The surface at issue belongs to a DUF433 domain-containing protein from the Bacteroidota/Chlorobiota group. It is part helix and part loop, with acidic side chains and arginines set among hydrophobic residues. The binder is a nanobody of 120 residues, numbered sequentially rather than by an antibody scheme. All structures and changes in binding described here are computed, and none is measured.

Target sequence: MNTVNERITINPEQCGGQPCIRGMRIRVIDILDLLSSGLSVKEILTELPDLEKEDIKSAIKFARNRTNNN

Starting binder: QVQLQESGGGLVQPGGSLRLSCAASGSSISKYYMGWYRQAPGKQREQVATIATRGLTLYADSVKGRFTISRDNAKNTVYLQMNSLKPEDTAVYYCNARPGKSTNPEDDSWGQGTQVTVSS

This is the structural model for those sequences.
């Protein structure tokens, strides 16, 4: 298991090697898709109560870094 | 702790439909994130669909609009309705249960898999 930052992990045995939240079965792309479909952070945390606000922030930061680093 | 048994796989023509079932025993699935994964020969296992403890569903882009995951906590069972099937959907499909707060992959439970083959 590789931790890219404190809350994002990449593990071939979890999420097919895609970046996901703290080893959970929730991918960074899943968070981004929920946000882009119009869910607020509060709504996401209500529907996925095992997430924390910092998990969503970490997912956004990860995606920003990928955009900058190509 | 929870044991999973998939069923409903088979051979189907392109454009057809199948419904997979995942029967759970040993524990209630109500506190588990339930999911379907698939693995085609020579490919990595990929997440197909996940249903959270409160019912939120997440799908891979390749199956959105065609596949529907659902759960019936009273029957301790999860379903994957697969419509408009394509040859690319051919794979072994696995049911997965992950405790909602776990970050340890050893806490996951996996089924044995069911083969889905989409061919003319």
């Amino acid at each position: 298991m590789n931790t890219v930052n404190e809350r994002i992990t990449i593990n071939p045995e979890q999420c097919g090697g895609q970046p996901c939240i703290r080893g959970m079965r929730i991918r960074v792309i899943d968070i981004l898709d929920l946000l882009s479909s119009g869910l607020s952070v509060k709504e996401i945390l209500t529907e996925l109560p095992d997430l924390e606000k910092e998990d969503i922030k970490s997912a956004i930061k990860f995606a920003r870094n990928r955009t900058n680093n190509n | 702790q929870v044991q999973l048994q998939e069923s409903g796989g088979g051979l189907v023509q392109p454009g057809g439909s199948l419904r997979l079932s995942c029967a759970a025993s040993g524990s209630s699935i109500s506190k588990y994130y339930m999911g379907w994964y698939r693995q085609a020969p020579g490919k990595q296992r990929e997440q197909v669909a996940t249903i959270a403890t409160r019912g939120l569903t997440l799908y891979a882009d390749s199956v959105k609009g065609r596949f529907t995951i659902s759960r019936d906590n009273a029957k301790n069972t999860v379903y994957l309705q697969m419509n408009s099937l394509k040859p690319e959907d051919t794979a072994v499909y696995y049911c997965n249960a992950r405790p909602g707060k776990s970050t340890n992959p050893e806490d996951d439970s996996w089924g044995q898999g069911t083969q889905v083959t989409v061919s003319s």

Each step makes one or more swaps in the reference, the best design up to that point. The first reference is the starting binder, which has no reliably predicted position on the target.

## Step 1: R98F

The binder bearing R98F, in CDR3, is predicted to stick to the target better than the reference. With arginine here the binder has no dependable placement, whereas F98 lies against target R25. An aromatic ring offers an arginine a flat surface to rest on, and the swap probably also removes repulsion between positive charges. The variant becomes the reference.

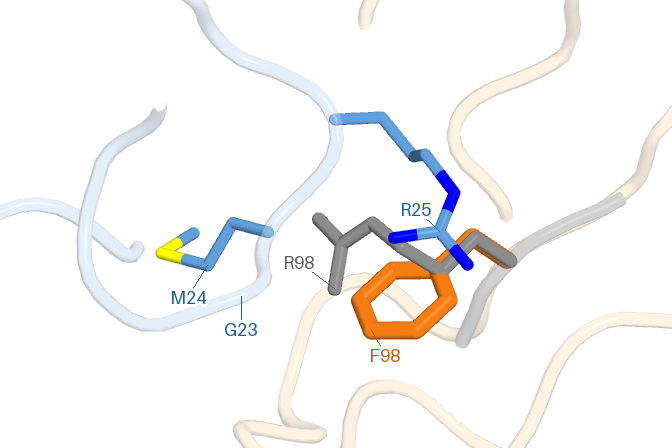
R98F beside target G23, M24 and R25, with the old side chain in gray, the new one in orange and target residues in blue. Here and below, any dashes link polar atoms that lie close in one sampled model; only those that persist from model to model count as bonds in the text.

## Step 2: F98W

Of the reference and the F98W variant, the better predicted binder is the variant. The larger ring keeps the contact with target R25 and extends it to M24 and I26, a plausible source of the gain. Other contacts rearrange too: binder Y33 moves from target I26 to D50, and binder R54 leaves target P49 for T46 and E47. W98 is carried forward.

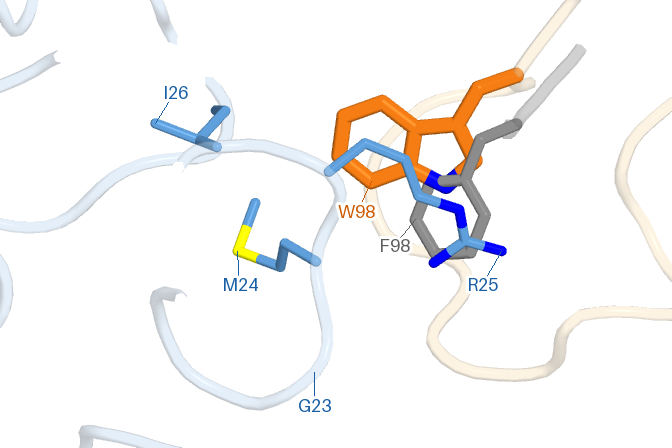
F98W with target G23, M24, R25 and I26.

## Step 3: D108F

Carrying D108F, in CDR3, the binder is predicted to bind less well than the reference. D108 forms a salt bridge with target R25, while phenylalanine only rests against that arginine. With an aromatic residue already serving R25 from position 98, a countercharge seems to be worth more than another ring. D108 stays.

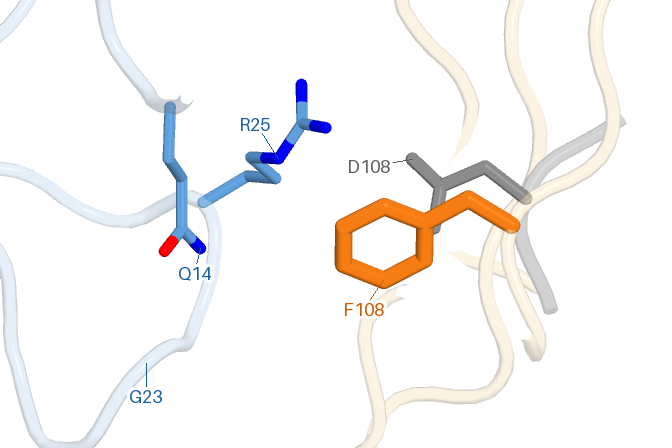
D108F with target Q14, G23 and R25.

## Step 4: L56V

The binder with L56V, in CDR2, should bind the target less avidly than the reference, according to the prediction. L56 nestles against target L34, E47 and L48. The shorter valine keeps E47 and L48 but falls short of L34, and that missing hydrophobic contact is the likely cost in this pose. The reference is unchanged.

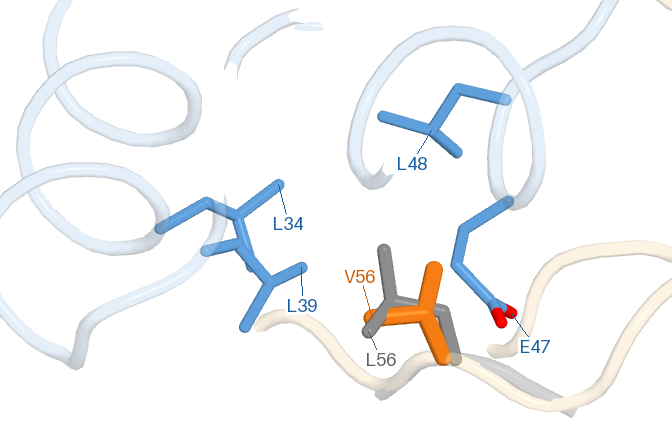
L56V with target L34, L39, E47 and L48.

## Step 5: W98F and K101P

The binder bearing W98F and K101P, both in CDR3, is predicted to stick to the target far better than the reference, and its pose shifts. K101 lies against target D50. P101 keeps that contact, adds M24 and I26, and makes a backbone-to-backbone hydrogen bond with R25. F98 touches only R25, so the proline takes over the surface that tryptophan gives up.

In the new pose, binder T103 hydrogen bonds to target R25 through its backbone, and framework D61 forms a salt bridge with target R27, although binder K64 also comes near that positive charge. Binder Y33 loses its hydrogen bond and packing with target D50, and binder Q47 loses its hydrogen bond to the R25 backbone. Proline may hold CDR3 in a shape that fits the target loop, but this step cannot divide the credit between the swaps. Both are carried forward.

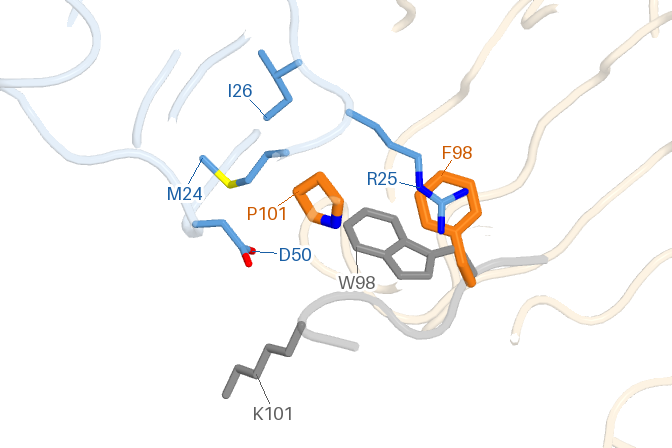
K101P and W98F with target M24, R25, I26 and D50, the old binder laid onto the new pose.

## Step 6: L56V

Between the reference and the variant with L56V, now made in the shifted pose, neither is clearly the better predicted binder. This time valine reaches target L34 as well as E47 and L48, just as leucine does. That fits the idea that reaching L34 matters more than side-chain length. The salt bridge from binder D61 to target R27 disappears with no evident net cost. The reference keeps L56.

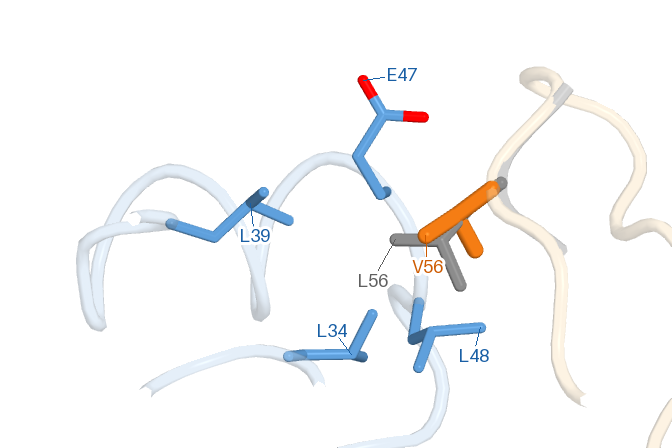
L56V with target L34, L39, E47 and L48.

## Step 7: L58Y

Carrying L58Y, in CDR2, the binder has poorer predicted binding than the reference. L58 sits against target D30 and L34, both in helix. Tyrosine retains D30 but loses L34, which suggests that a long, flat ring fits this spot less well than a branched aliphatic side chain. The swap is dropped.

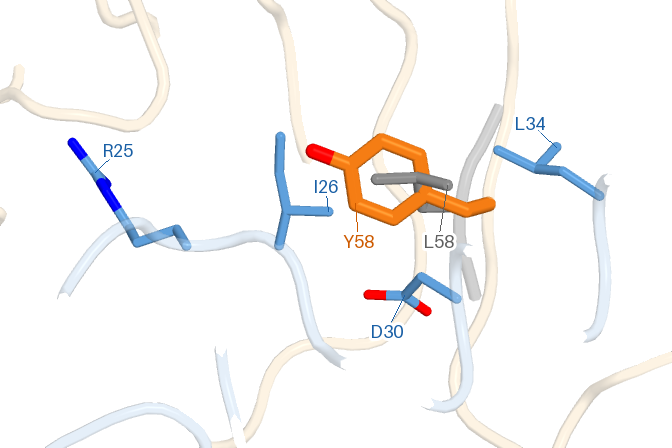
L58Y with target R25, I26, D30 and L34.

## Step 8: S102R

The binder with S102R, in CDR3, is expected to bind less avidly than the reference. S102 only grazes target M24 and D50. Arginine presses against both and forms a salt bridge with D50, but it also brings its positive charge close to target R22. Elsewhere, binder K64 is no longer near target R27. Repulsion from R22, or the difficulty of housing a large side chain, may outweigh these apparent gains. S102 stays.

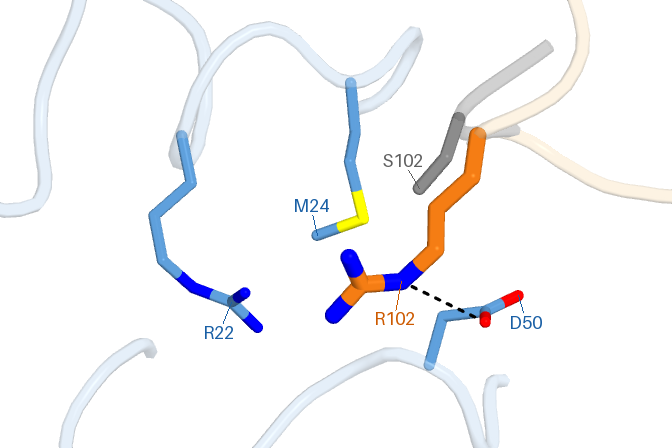
S102R with target R22, M24 and D50.

## Step 9: P101G

The binder bearing P101G is predicted to stick to the target far worse than the reference. Proline's contacts with target M24, I26 and D50 and its backbone pairing with R25 give way to just a backbone hydrogen bond to D50. Farther off, binder Y59 loses its backbone hydrogen bond to target R27, and binder D61 and K64 part from that arginine too. Glycine has no side chain to pack and makes a loop more flexible, so both contact and shape probably suffer. P101 is retained.

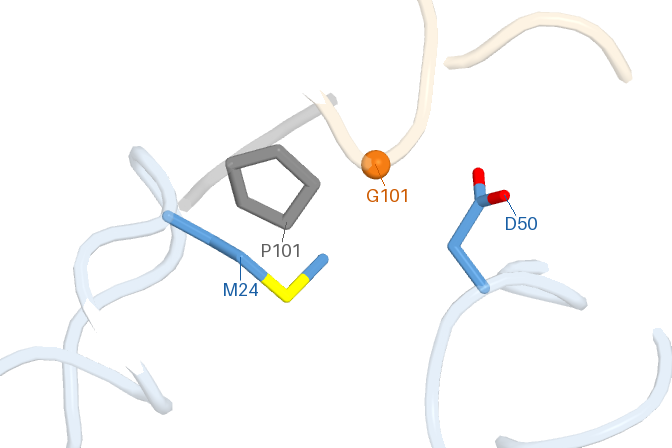
P101G with target M24 and D50, the old binder laid onto the new pose.

## Step 10: R54E

Of the reference and the R54E variant, altered in CDR2, the reference is the better predicted binder. R54 lies along target E47, whereas glutamate hardly meets it. Although the arginine makes no salt bridge here, an acid is probably unwelcome beside another acid, and it offers a shorter chain to pack. R54 stays.

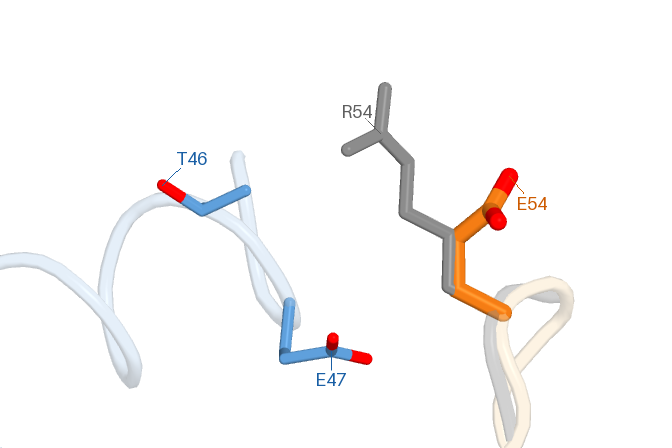
R54E with target T46 and E47.

## Step 11: P101Q

Carrying P101Q, the binder is severely impaired in predicted binding relative to the reference. The pose shifts, and glutamine just brushes target D50, with none of proline's hold on M24, R25 or I26. Binder Y59, D61 and K64 again lose touch with target R27. Since glutamine does not substitute for proline any more than glycine does, the compact ring and its restraint on the backbone appear to be what counts. The reference stands.

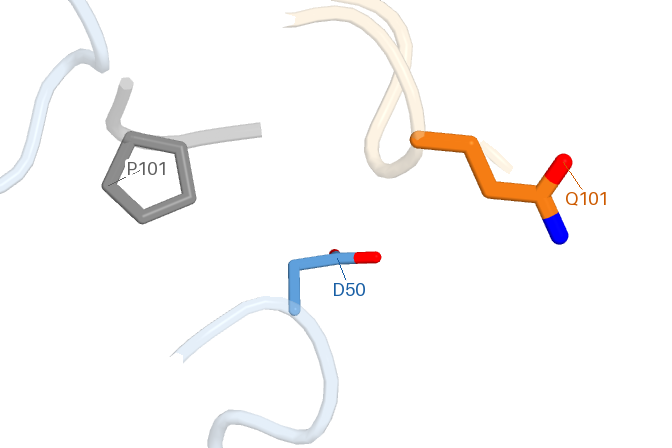
P101Q with target D50, the old binder laid onto the new pose.

## Step 12: T53I, L56V and Y59F

The binder with T53I, L56V and Y59F, all in CDR2, is expected to bind more avidly than the reference. Position 53 has no consistent target contact as either threonine or isoleucine. V56 keeps leucine's contacts with target L34, E47 and L48 and adds a backbone hydrogen bond to E47. F59 preserves tyrosine's hydrogen bond to target R27, which comes from the backbone and needs no hydroxyl. Binder D61 loses its salt bridge with R27.

The new hydrogen bond may help, but L56V alone made no clear difference to this reference, and the other swaps are not tested singly. The gain therefore belongs to the set, which is carried forward whole.

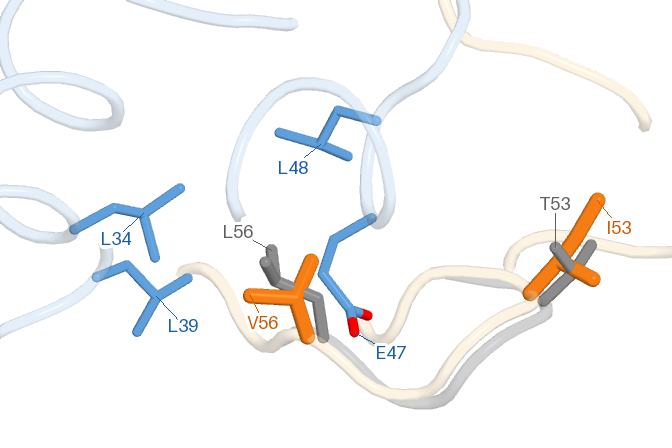
L56V and T53I with target L34, L39, E47 and L48.

## Step 13: P105R

The binder bearing P105R, in CDR3, is predicted to hold the target less well than the reference. P105 rests against target R25, while arginine makes only glancing contact. A positive side chain is likely to avoid R25, and removing proline may also loosen the loop. P105 stays.

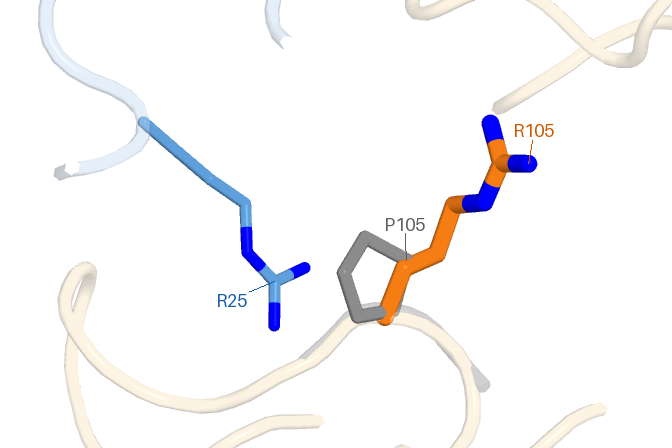
P105R with target R25.

## Step 14: L58N

Of the reference and the L58N variant, the better predicted binder is the reference, by a wide margin. Like tyrosine, asparagine keeps target D30 and loses L34. Binder V56 also loses target L48, and binder D61 is no longer near the like charge of target D33. A small polar side chain seems to undo the hydrophobic contact that positions 56 and 58 make together. L58 is kept.

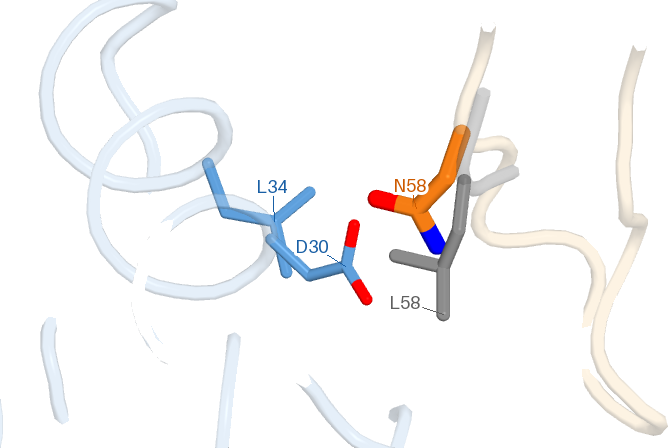
L58N with target D30 and L34.

## Step 15: A52R, F98D and N104T

Carrying A52R in CDR2 with F98D and N104T in CDR3, the binder falls far below the reference in predicted binding. In the reference, A52 lightly touches target E47 and L48, F98 lies against R25, and N104 skims R25. The variant has no reliable pose, so there are no new contacts to compare. Crowding at position 52 and loss of the ring at 98 are both plausible causes, but no single swap can be blamed. None is kept.

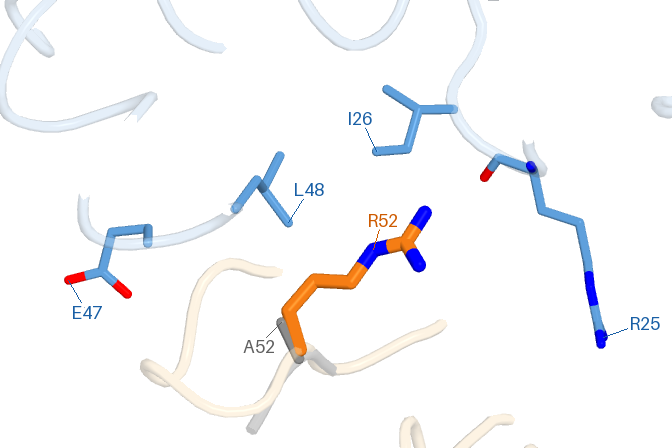
A52R with target R25, I26, E47 and L48, the variant laid onto the earlier design's pose.

## Step 16: S102P

The binder with S102P is expected to bind far less avidly than the reference, and it can no longer be placed on the target with confidence. Serine's faint contacts with target M24 and D50 do not explain so large a loss. A proline directly after P101 may force the backbone out of the shape needed to pair with target R25. S102 stays.

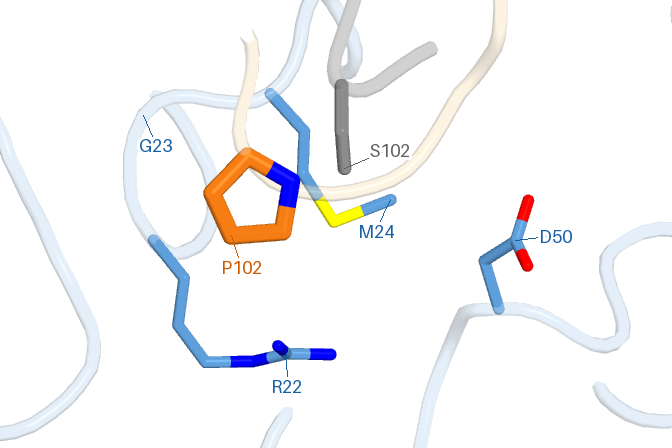
S102P with target R22, G23, M24 and D50.

## Step 17: F98K

The binder bearing F98K is predicted to stick to the target far worse than the reference. F98 rests on target R25, while the lysine variant has no dependable pose. This echoes the starting binder, which has arginine here, and suggests that a positive charge is a poor replacement for a ring facing R25. F98 is retained.

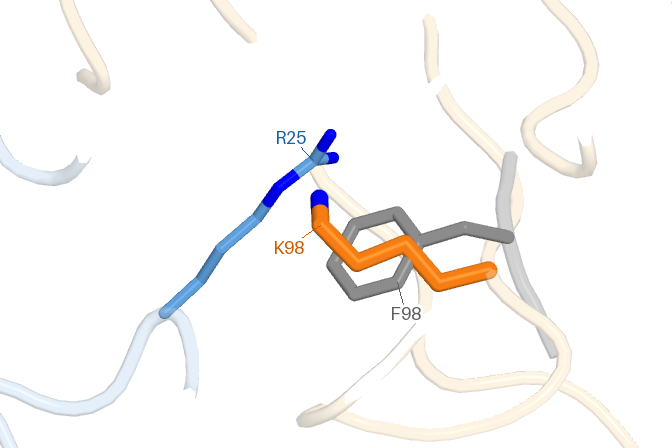
F98K with target R25.

## The resulting design

The best design overall is the one from step 12, which differs from the start by T53I, L56V, Y59F, R98F and K101P. Its predicted binding is far better than that of the start, and its interface is modelled with confidence.

Final binder: QVQLQESGGGLVQPGGSLRLSCAASGSSISKYYMGWYRQAPGKQREQVATIAIRGVTLFADSVKGRFTISRDNAKNTVYLQMNSLKPEDTAVYYCNAFPGPSTNPEDDSWGQGTQVTVSS

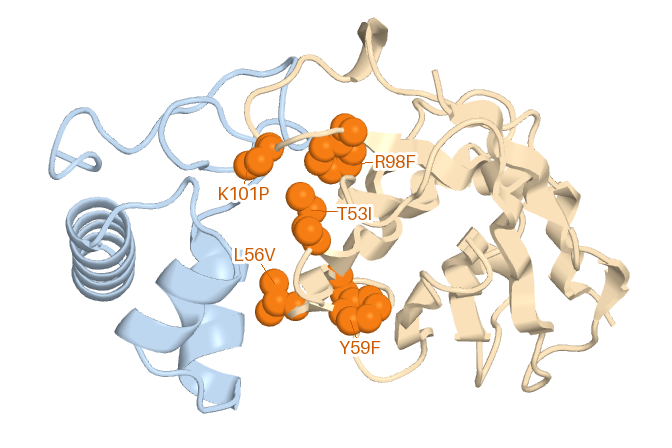
The whole final complex, with the target in pale blue, the binder in pale orange and the side chains that differ from the start as orange spheres.

## What this target wants

The predictions favor a CDR3 built around the target loop from M24 to I26. Proline at binder position 101 covers that stretch and D50 while pairing with the R25 backbone. Target R25 is further enclosed by an aromatic ring at 98, hydrogen bonds from T103, a proline at 105 and an acid at 108. Phenylalanine serves at 98 alongside P101, while tryptophan is preferred in the earlier pose with K101. Serine at 102 is favored over arginine or proline, despite touching little.

On the helices, the predictions favor aliphatic CDR2 side chains that reach target L34: leucine at 58, and leucine or, where the pose allows, valine at 56. Arginine is preferred to glutamate at 54, beside target T46 and E47. The final model also has binder Y33 against target L48, the F59 backbone bonded to target R27, and binder K64 in a salt bridge with target D33, though no step isolates their value. The salt bridge from binder D61 to target R27 appears dispensable.

The predictions argue against positive charges facing target R25 from positions 98 or 105, against trading the acid at 108 for a ring, and against tyrosine or asparagine at 58. They argue especially strongly against replacing P101 with a flexible residue or placing another proline directly after it.